# Fitting a helical minibinder to a minor tail protein

How does a small helical protein grip a surface made of strands and loops? This site on a minor tail protein mixes greasy side chains, charged groups and exposed backbone. A binder has to cover the nonpolar parts while compensating the polar ones for the water they lose.

The target sequence: MSLRTFKQDPDAVLDYTLNWASWLAPGDTITSATATVSPSGGLTVGTVSNTVDAVTVWVQAGTAGNKYDVTVHVITNGGREDDRTFTVEIKEM

The starting binder, 88 residues long: SLSLREQARLMMRNIRRNLREFAANGMSPKIHRGLVDLVAATPSGHLDLTIIQEAEADAKKSPKLLKIFDSFADNVEEARNVFPKMRA

Modelled complex:
């Protein structure tokens, strides 16, 4: 995964979408998606939703100057699981 | 000082210029198509991280493409933070 951080204003509520289509086995679909944040106590994950091949995570809050790793975990109909992580930097914008 | 509307308009203009620069400098056509779709969604605030990451990987094939990508990504990030403020 790229190490590029994605910047977001502390007052913003924005979504981030990750696509698993190329990773999924033929005919397999995402059935569950969850997200966690590290470090805790700052950036907040709101809604996590998925289609058959993509996950959208809504993100808000956090302390300006801090970076947070958001890890998305998927489970598929075929029983496979995968994690992907992206980094958000909270910055006054 | 520029108003939020004016800032957003300039950001979208710069993003569209970045798209033309990608095409002119040999970015993969499939990845370029994905970036066009991403830009169409930018005023709504949606960000497809997979397309961004694929574009970064493709841009590493040349220093010129990587510079264009860095400008593009910065512009998209700022635009998506600005557009919600305009809707208030």
């Amino acid at each position: 995964m790229s190490l590029r951080t994605f910047k977001q204003d502390p007052d913003a509520v924005l979504d981030y979408t990750l696509n698993w289509a190329s990773w999924l086995a033929p005919g397999d679909t995402i059935t569950s998606a969850t997200a966690t944040v590290s470090p805790s106590g700052g950036l907040t994950v709101g809604t996590v939703s998925n289609t058959v091949d993509a996950v959208t995570v809504w993100v808000q809050a956090g302390t300006a100057g801090n970076k947070y790793d958001v890890t998305v975990h998927v489970i598929t109909n075929g029983g496979r699981e995968d994690d992907r992580t992206f980094t958000v930097e909270i910055k006054e914008m | 000082s520029l108003s939020l509307r004016e800032q957003a308009r300039l950001m979208m203009r710069n993003i569209r210029r970045n798209l033309r620069e990608f095409a002119a400098n040999g970015m993969s056509p499939k990845i370029h198509r994905g970036l066009v779709d991403l830009v169409a969604a930018t005023p709504s605030g949606h960000l497809d991280l997979t397309i961004i990451q694929e574009a970064e990987a493709d841009a590493k094939k040349s220093p010129k493409l990587l510079k264009i990508f860095d400008s593009f990504a910065d512009n998209v990030e700022e635009a998506r933070n600005v557009f919600p403020k305009m809707r208030a």

Every structure and binding effect here is computed, not measured. Each design makes one mutation in the template, meaning the best binder so far.

## 1. E to N at position 56

Changing E to N at position 56 is predicted to make no difference to binding. This helix 3 glutamate only grazes the target's S2 and R4, and asparagine makes no lasting contact, so there seems little to lose. The template keeps E56.

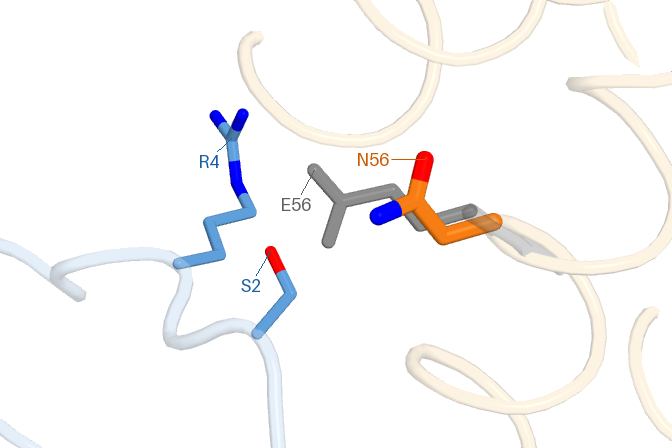
E to N at position 56 near target S2 and R4, with the old side chain gray, the new one orange and target residues blue. Dashes in these pictures mark polar contacts in a single prediction; the text goes by what most predictions agree on, which may be fewer bonds.

## 2. N to I at position 81

Relative to the template, N to I at position 81 weakens the modelled association. From helix 4, asparagine hydrogen-bonds to the backbone of target K7 and D9 and rests against Q8 and M93. Isoleucine keeps only the M93 contact, and the binder's E77 also loses its hydrogen bond to K7. A new salt bridge from binder R80 to target D15 apparently cannot cover these losses. N81 stays.

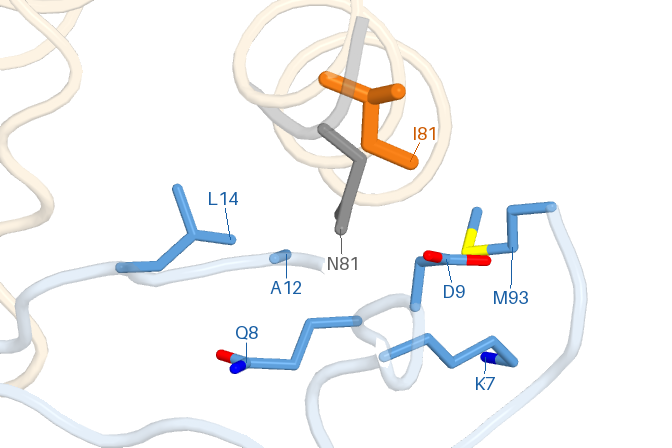
N to I at position 81, with target K7, Q8, D9 and M93.

## 3. E to A at position 77

In this binder, E to A at position 77 reduces predicted binding. The helix 4 glutamate forms a salt bridge with target R4, leans on F6 and hydrogen-bonds to the K7 backbone. Alanine merely brushes K7 and M93. Although binder E56 picks up a salt bridge to R4, a carboxylate at 77 appears worth keeping, and the template is unchanged.

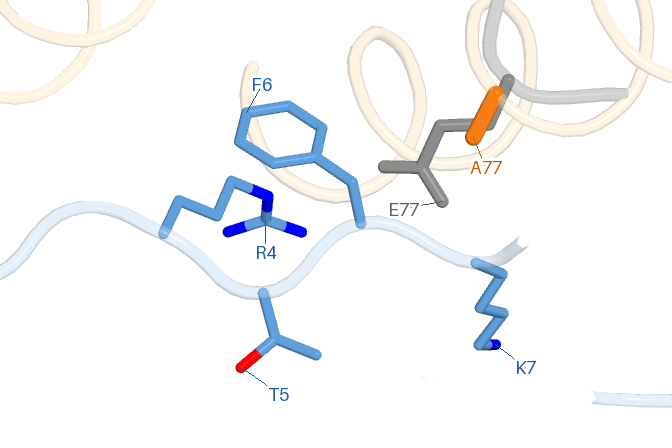
E to A at position 77, with target R4, F6 and K7.

## 4. R to V at position 80

With R to V at position 80, the modelled binder seems to hold the target less strongly than the template does. This helix 4 arginine lies against target L14 and Y16 while hydrogen-bonding to Y16 and the D15 backbone. Valine scarcely reaches L14, suggesting that length, a polar tip or both matter. R80 stays.

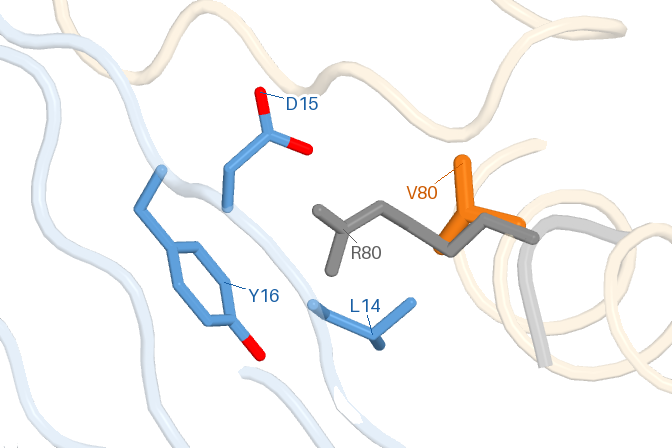
R to V at position 80, with target L14, D15 and Y16.

## 5. E to D at position 56

After E to D at position 56, the binder is expected to bind more loosely. Glutamate's faint contacts with target S2 and R4 shrink to a faint one with S2, while binder R80 gains a salt bridge to target D15. Since asparagine gives up both contacts at no cost, these changes don't explain the result. E56 remains.

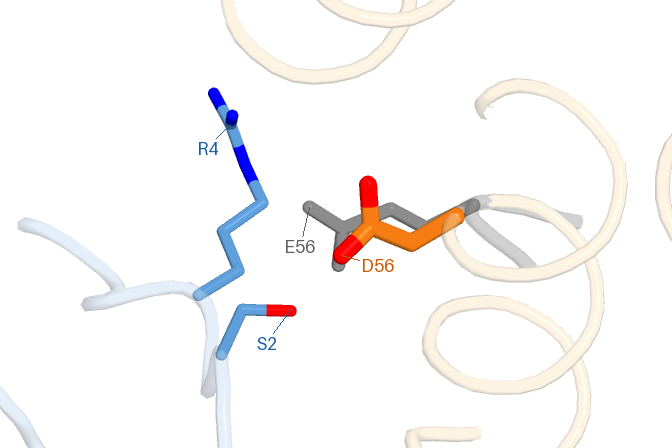
E to D at position 56, with target S2 and R4.

## 6. A to V at position 73

Changing A to V at position 73 leaves predicted binding about the same. Either side chain sits against target R4 from helix 4. With valine, R4 loses its salt bridges to binder D74 and E77 and gains one to E56, while E77 settles against target K7. The changes may roughly cancel, and the template keeps A73.

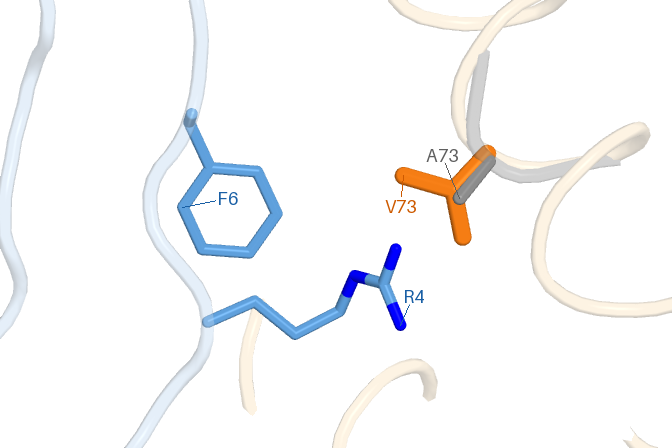
A to V at position 73, with target R4 and F6.

## 7. F to Q at position 69

Relative to the template, F to Q at position 69 does not alter the computed association. The helix 4 ring only skims target R4, and glutamine finds no consistent partner. The position looks peripheral in this template, which retains F69.

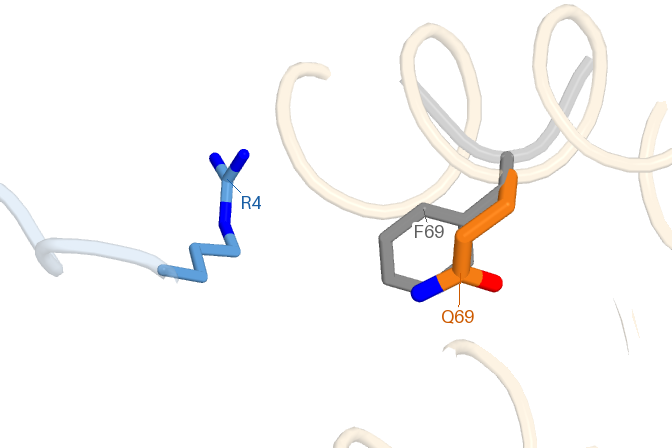
F to Q at position 69, with target R4.

## 8. E to W at position 77

In this binder, E to W at position 77 sharply reduces predicted binding. Tryptophan touches target F6 and K7 but gives up the R4 salt bridge and the K7 backbone hydrogen bond. Its bulk seems to disturb its neighbours too: binder A73 and D74 lose their hold on R4, and R80 no longer lies against target Y16. New salt bridges from D74 to target K7 and from R80 to target D15 do not rescue it, and the mutation is dropped.

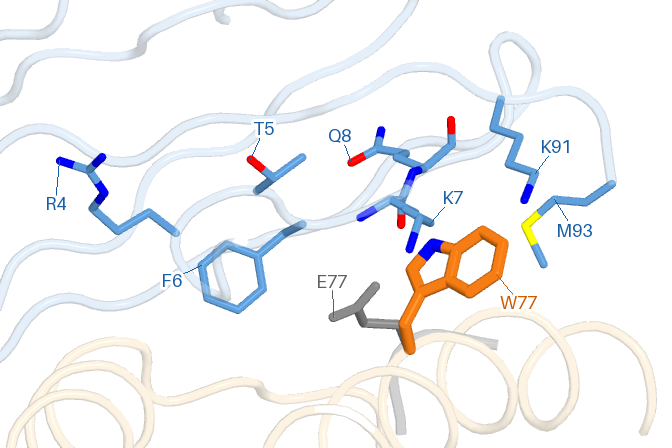
E to W at position 77, with target R4, F6, K7 and their neighbours.

## 9. P to Y at position 84

With P to Y at position 84, the modelled binder appears to bind more strongly than the template. Proline, late in helix 4, hardly meets target L14, whereas tyrosine spreads across A12, V13 and L14. Covering this nonpolar patch probably supplies the gain, though removing proline may also help the helix. This design becomes the template.

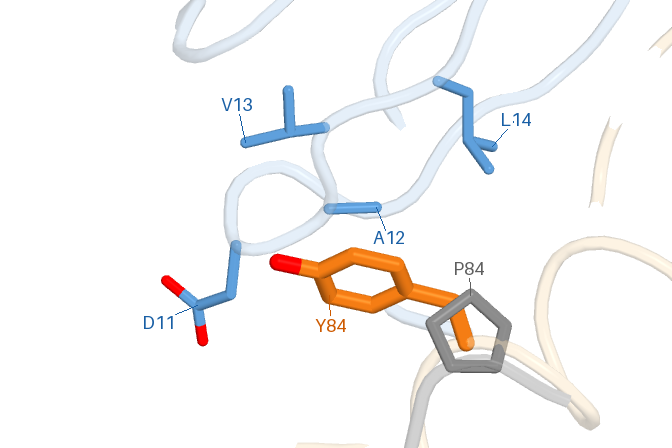
P to Y at position 84, with target A12, V13 and L14.

## 10. E to D at position 77

After E to D at position 77, the binder is expected to bind tighter. In the current template, glutamate's salt bridge goes to target K7. Aspartate pairs with R4 instead, while preserving the contacts with F6 and K7 and the K7 backbone hydrogen bond. The shorter side chain may position the same charge better. D77 joins Y84 in the template.

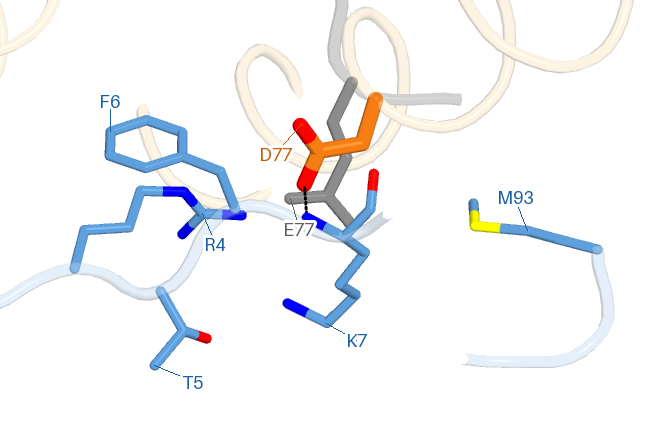
E to D at position 77, with target R4, F6 and K7.

## 11. L to M at position 49

Changing L to M at position 49 is predicted to impair binding severely. This helix 3 leucine nestles among target F6, Y16, L18 and F86, and its backbone hydrogen-bonds to that of T17. Methionine keeps all of this and adds further contact with T17, so the contacts don't explain the drop. Its longer, more flexible chain may fit poorly. The mutation is not kept.

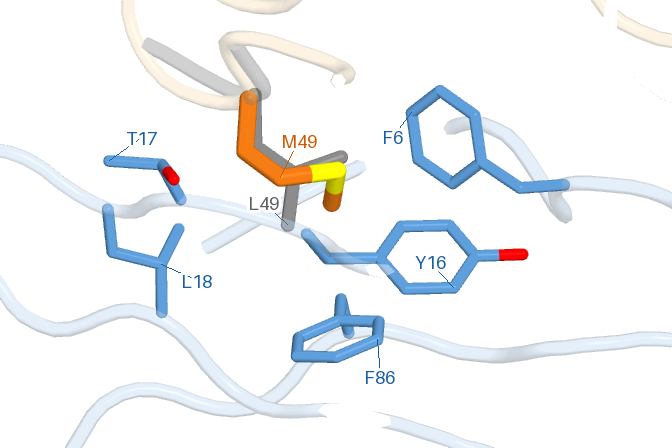
L to M at position 49, with target F6, Y16, T17, L18 and F86.

## 12. L to V at position 49

Relative to the template, L to V at position 49 strengthens the computed association. Valine meets the same hydrophobic residues and retains the backbone bond to target T17, so again the contacts offer no explanation. Taken with methionine, the result suggests that a compact side chain sits more comfortably here. V49 is carried forward.

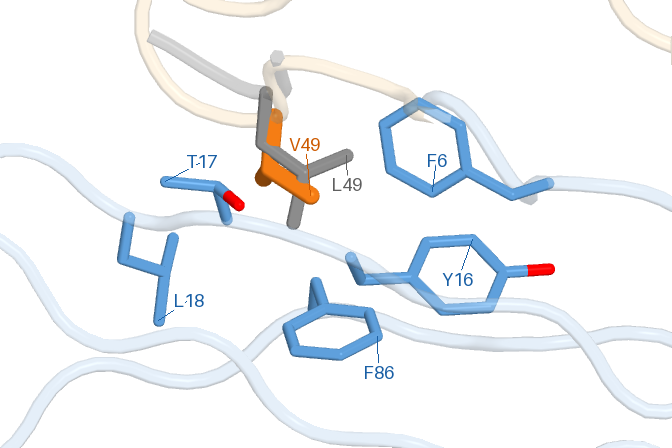
L to V at position 49, with target F6, Y16, T17, L18 and F86.

## 13. R to L at position 80

In this binder, R to L at position 80 reduces predicted binding. Leucine is longer than valine, yet it only grazes target L14 and cannot make arginine's hydrogen bonds to D15 and Y16. Binder L47 also loses its backbone bond to target D15, and N81 its contact with target Q8. A greasy side chain alone seems insufficient, so R80 stays.

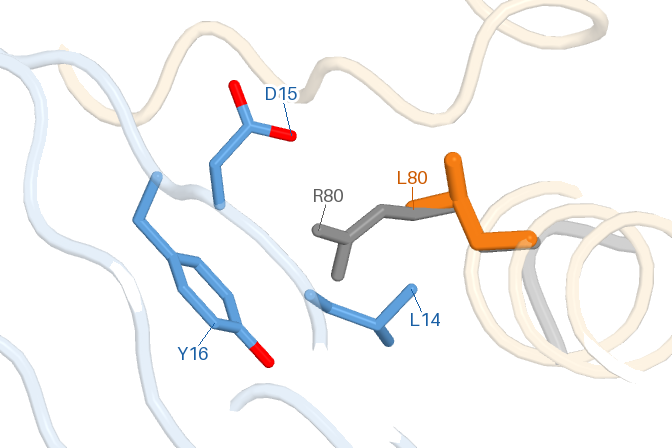
R to L at position 80, with target L14, D15 and Y16.

## 14. Y to F at position 84

With Y to F at position 84, the modelled binder seems to bind about as strongly as the template. Both rings cover target A12, V13 and L14, which suggests that the hydroxyl contributes little. The template keeps Y84.

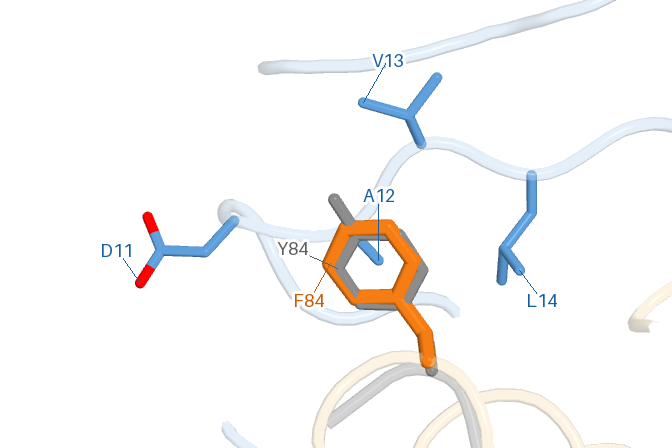
Y to F at position 84, with target A12, V13 and L14.

## 15. R to G at position 80

After R to G at position 80, the binder is expected to bind more loosely. Arginine's contacts dwindle to a slight touch on target L14. As with leucine, binder L47 loses its bond to target D15 and N81 slips off target Q8. Glycine can destabilize a helix, but the missing arginine contacts are the likelier cause, since all three replacements share that loss. R80 remains.

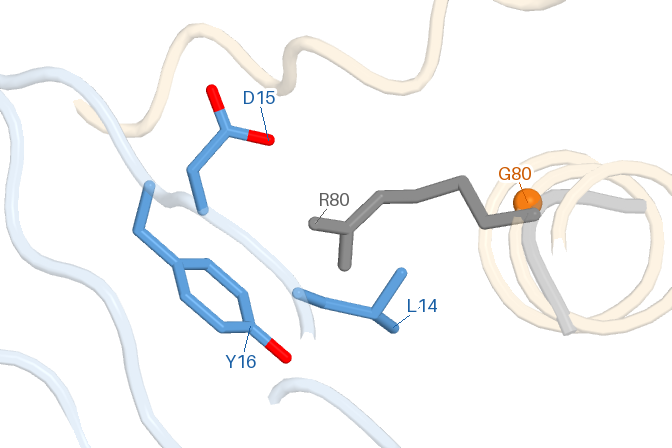
R to G at position 80, with target L14, D15 and Y16.

## 16. K to R at position 85

Changing K to R at position 85 makes no appreciable difference to predicted binding. The helix 4 lysine hydrogen-bonds to the backbone of target M93, which arginine only brushes. That bond, at the very end of the target chain shown, may be worth little. K85 stays.

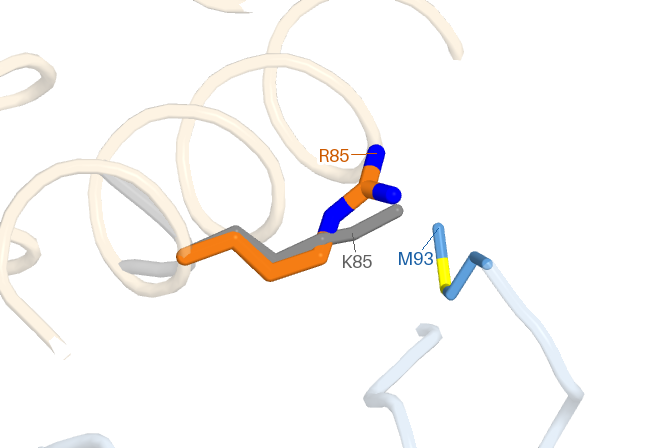
K to R at position 85, with target M93.

## What this target wants

The best binder is design 12, which combines P to Y at position 84, E to D at position 77 and L to V at position 49. It is predicted to bind far better than the start, and its interface is modelled with confidence.

Its sequence: SLSLREQARLMMRNIRRNLREFAANGMSPKIHRGLVDLVAATPSGHLDVTIIQEAEADAKKSPKLLKIFDSFADNVDEARNVFYKMRA

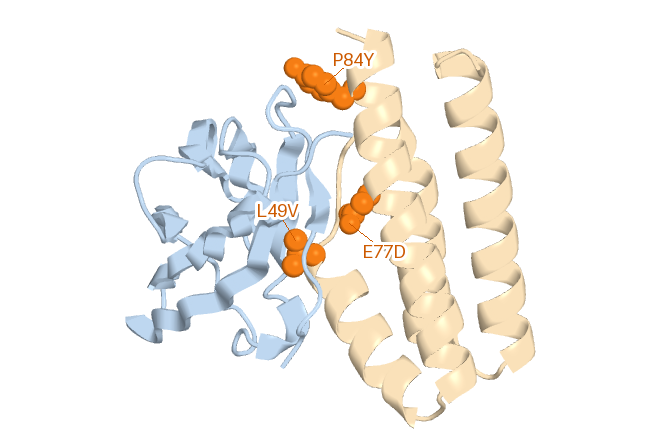
The final complex, with the target pale blue, the binder pale orange and the side chains that differ from the start as orange spheres.

The predictions favor a binder that pairs with the target's exposed strand and covers the hydrophobic cluster beside it. Binder L47 and V49 do both, forming backbone hydrogen bonds along target D15 and T17 while resting on F6 and Y16. Position 49 does best with compact valine. At 84, an aromatic ring, either tyrosine or phenylalanine, suits the target's A12 to L14 patch.

The favored polar contacts come largely from helix 4. Position 77 prefers an acid, ideally aspartate, which joins binder D70 and D74 around target R4. Arginine at 80 combines reach with hydrogen bonding, and asparagine at 81 satisfies the target backbone at K7 and D9.

The predictions argue most strongly against methionine at 49 and tryptophan at 77, and also against stripping the polar groups from 77, 80 or 81. Positions 69, 73 and 85 tolerate the one substitution tried at each, while 56 accepts asparagine but fares worse with aspartate.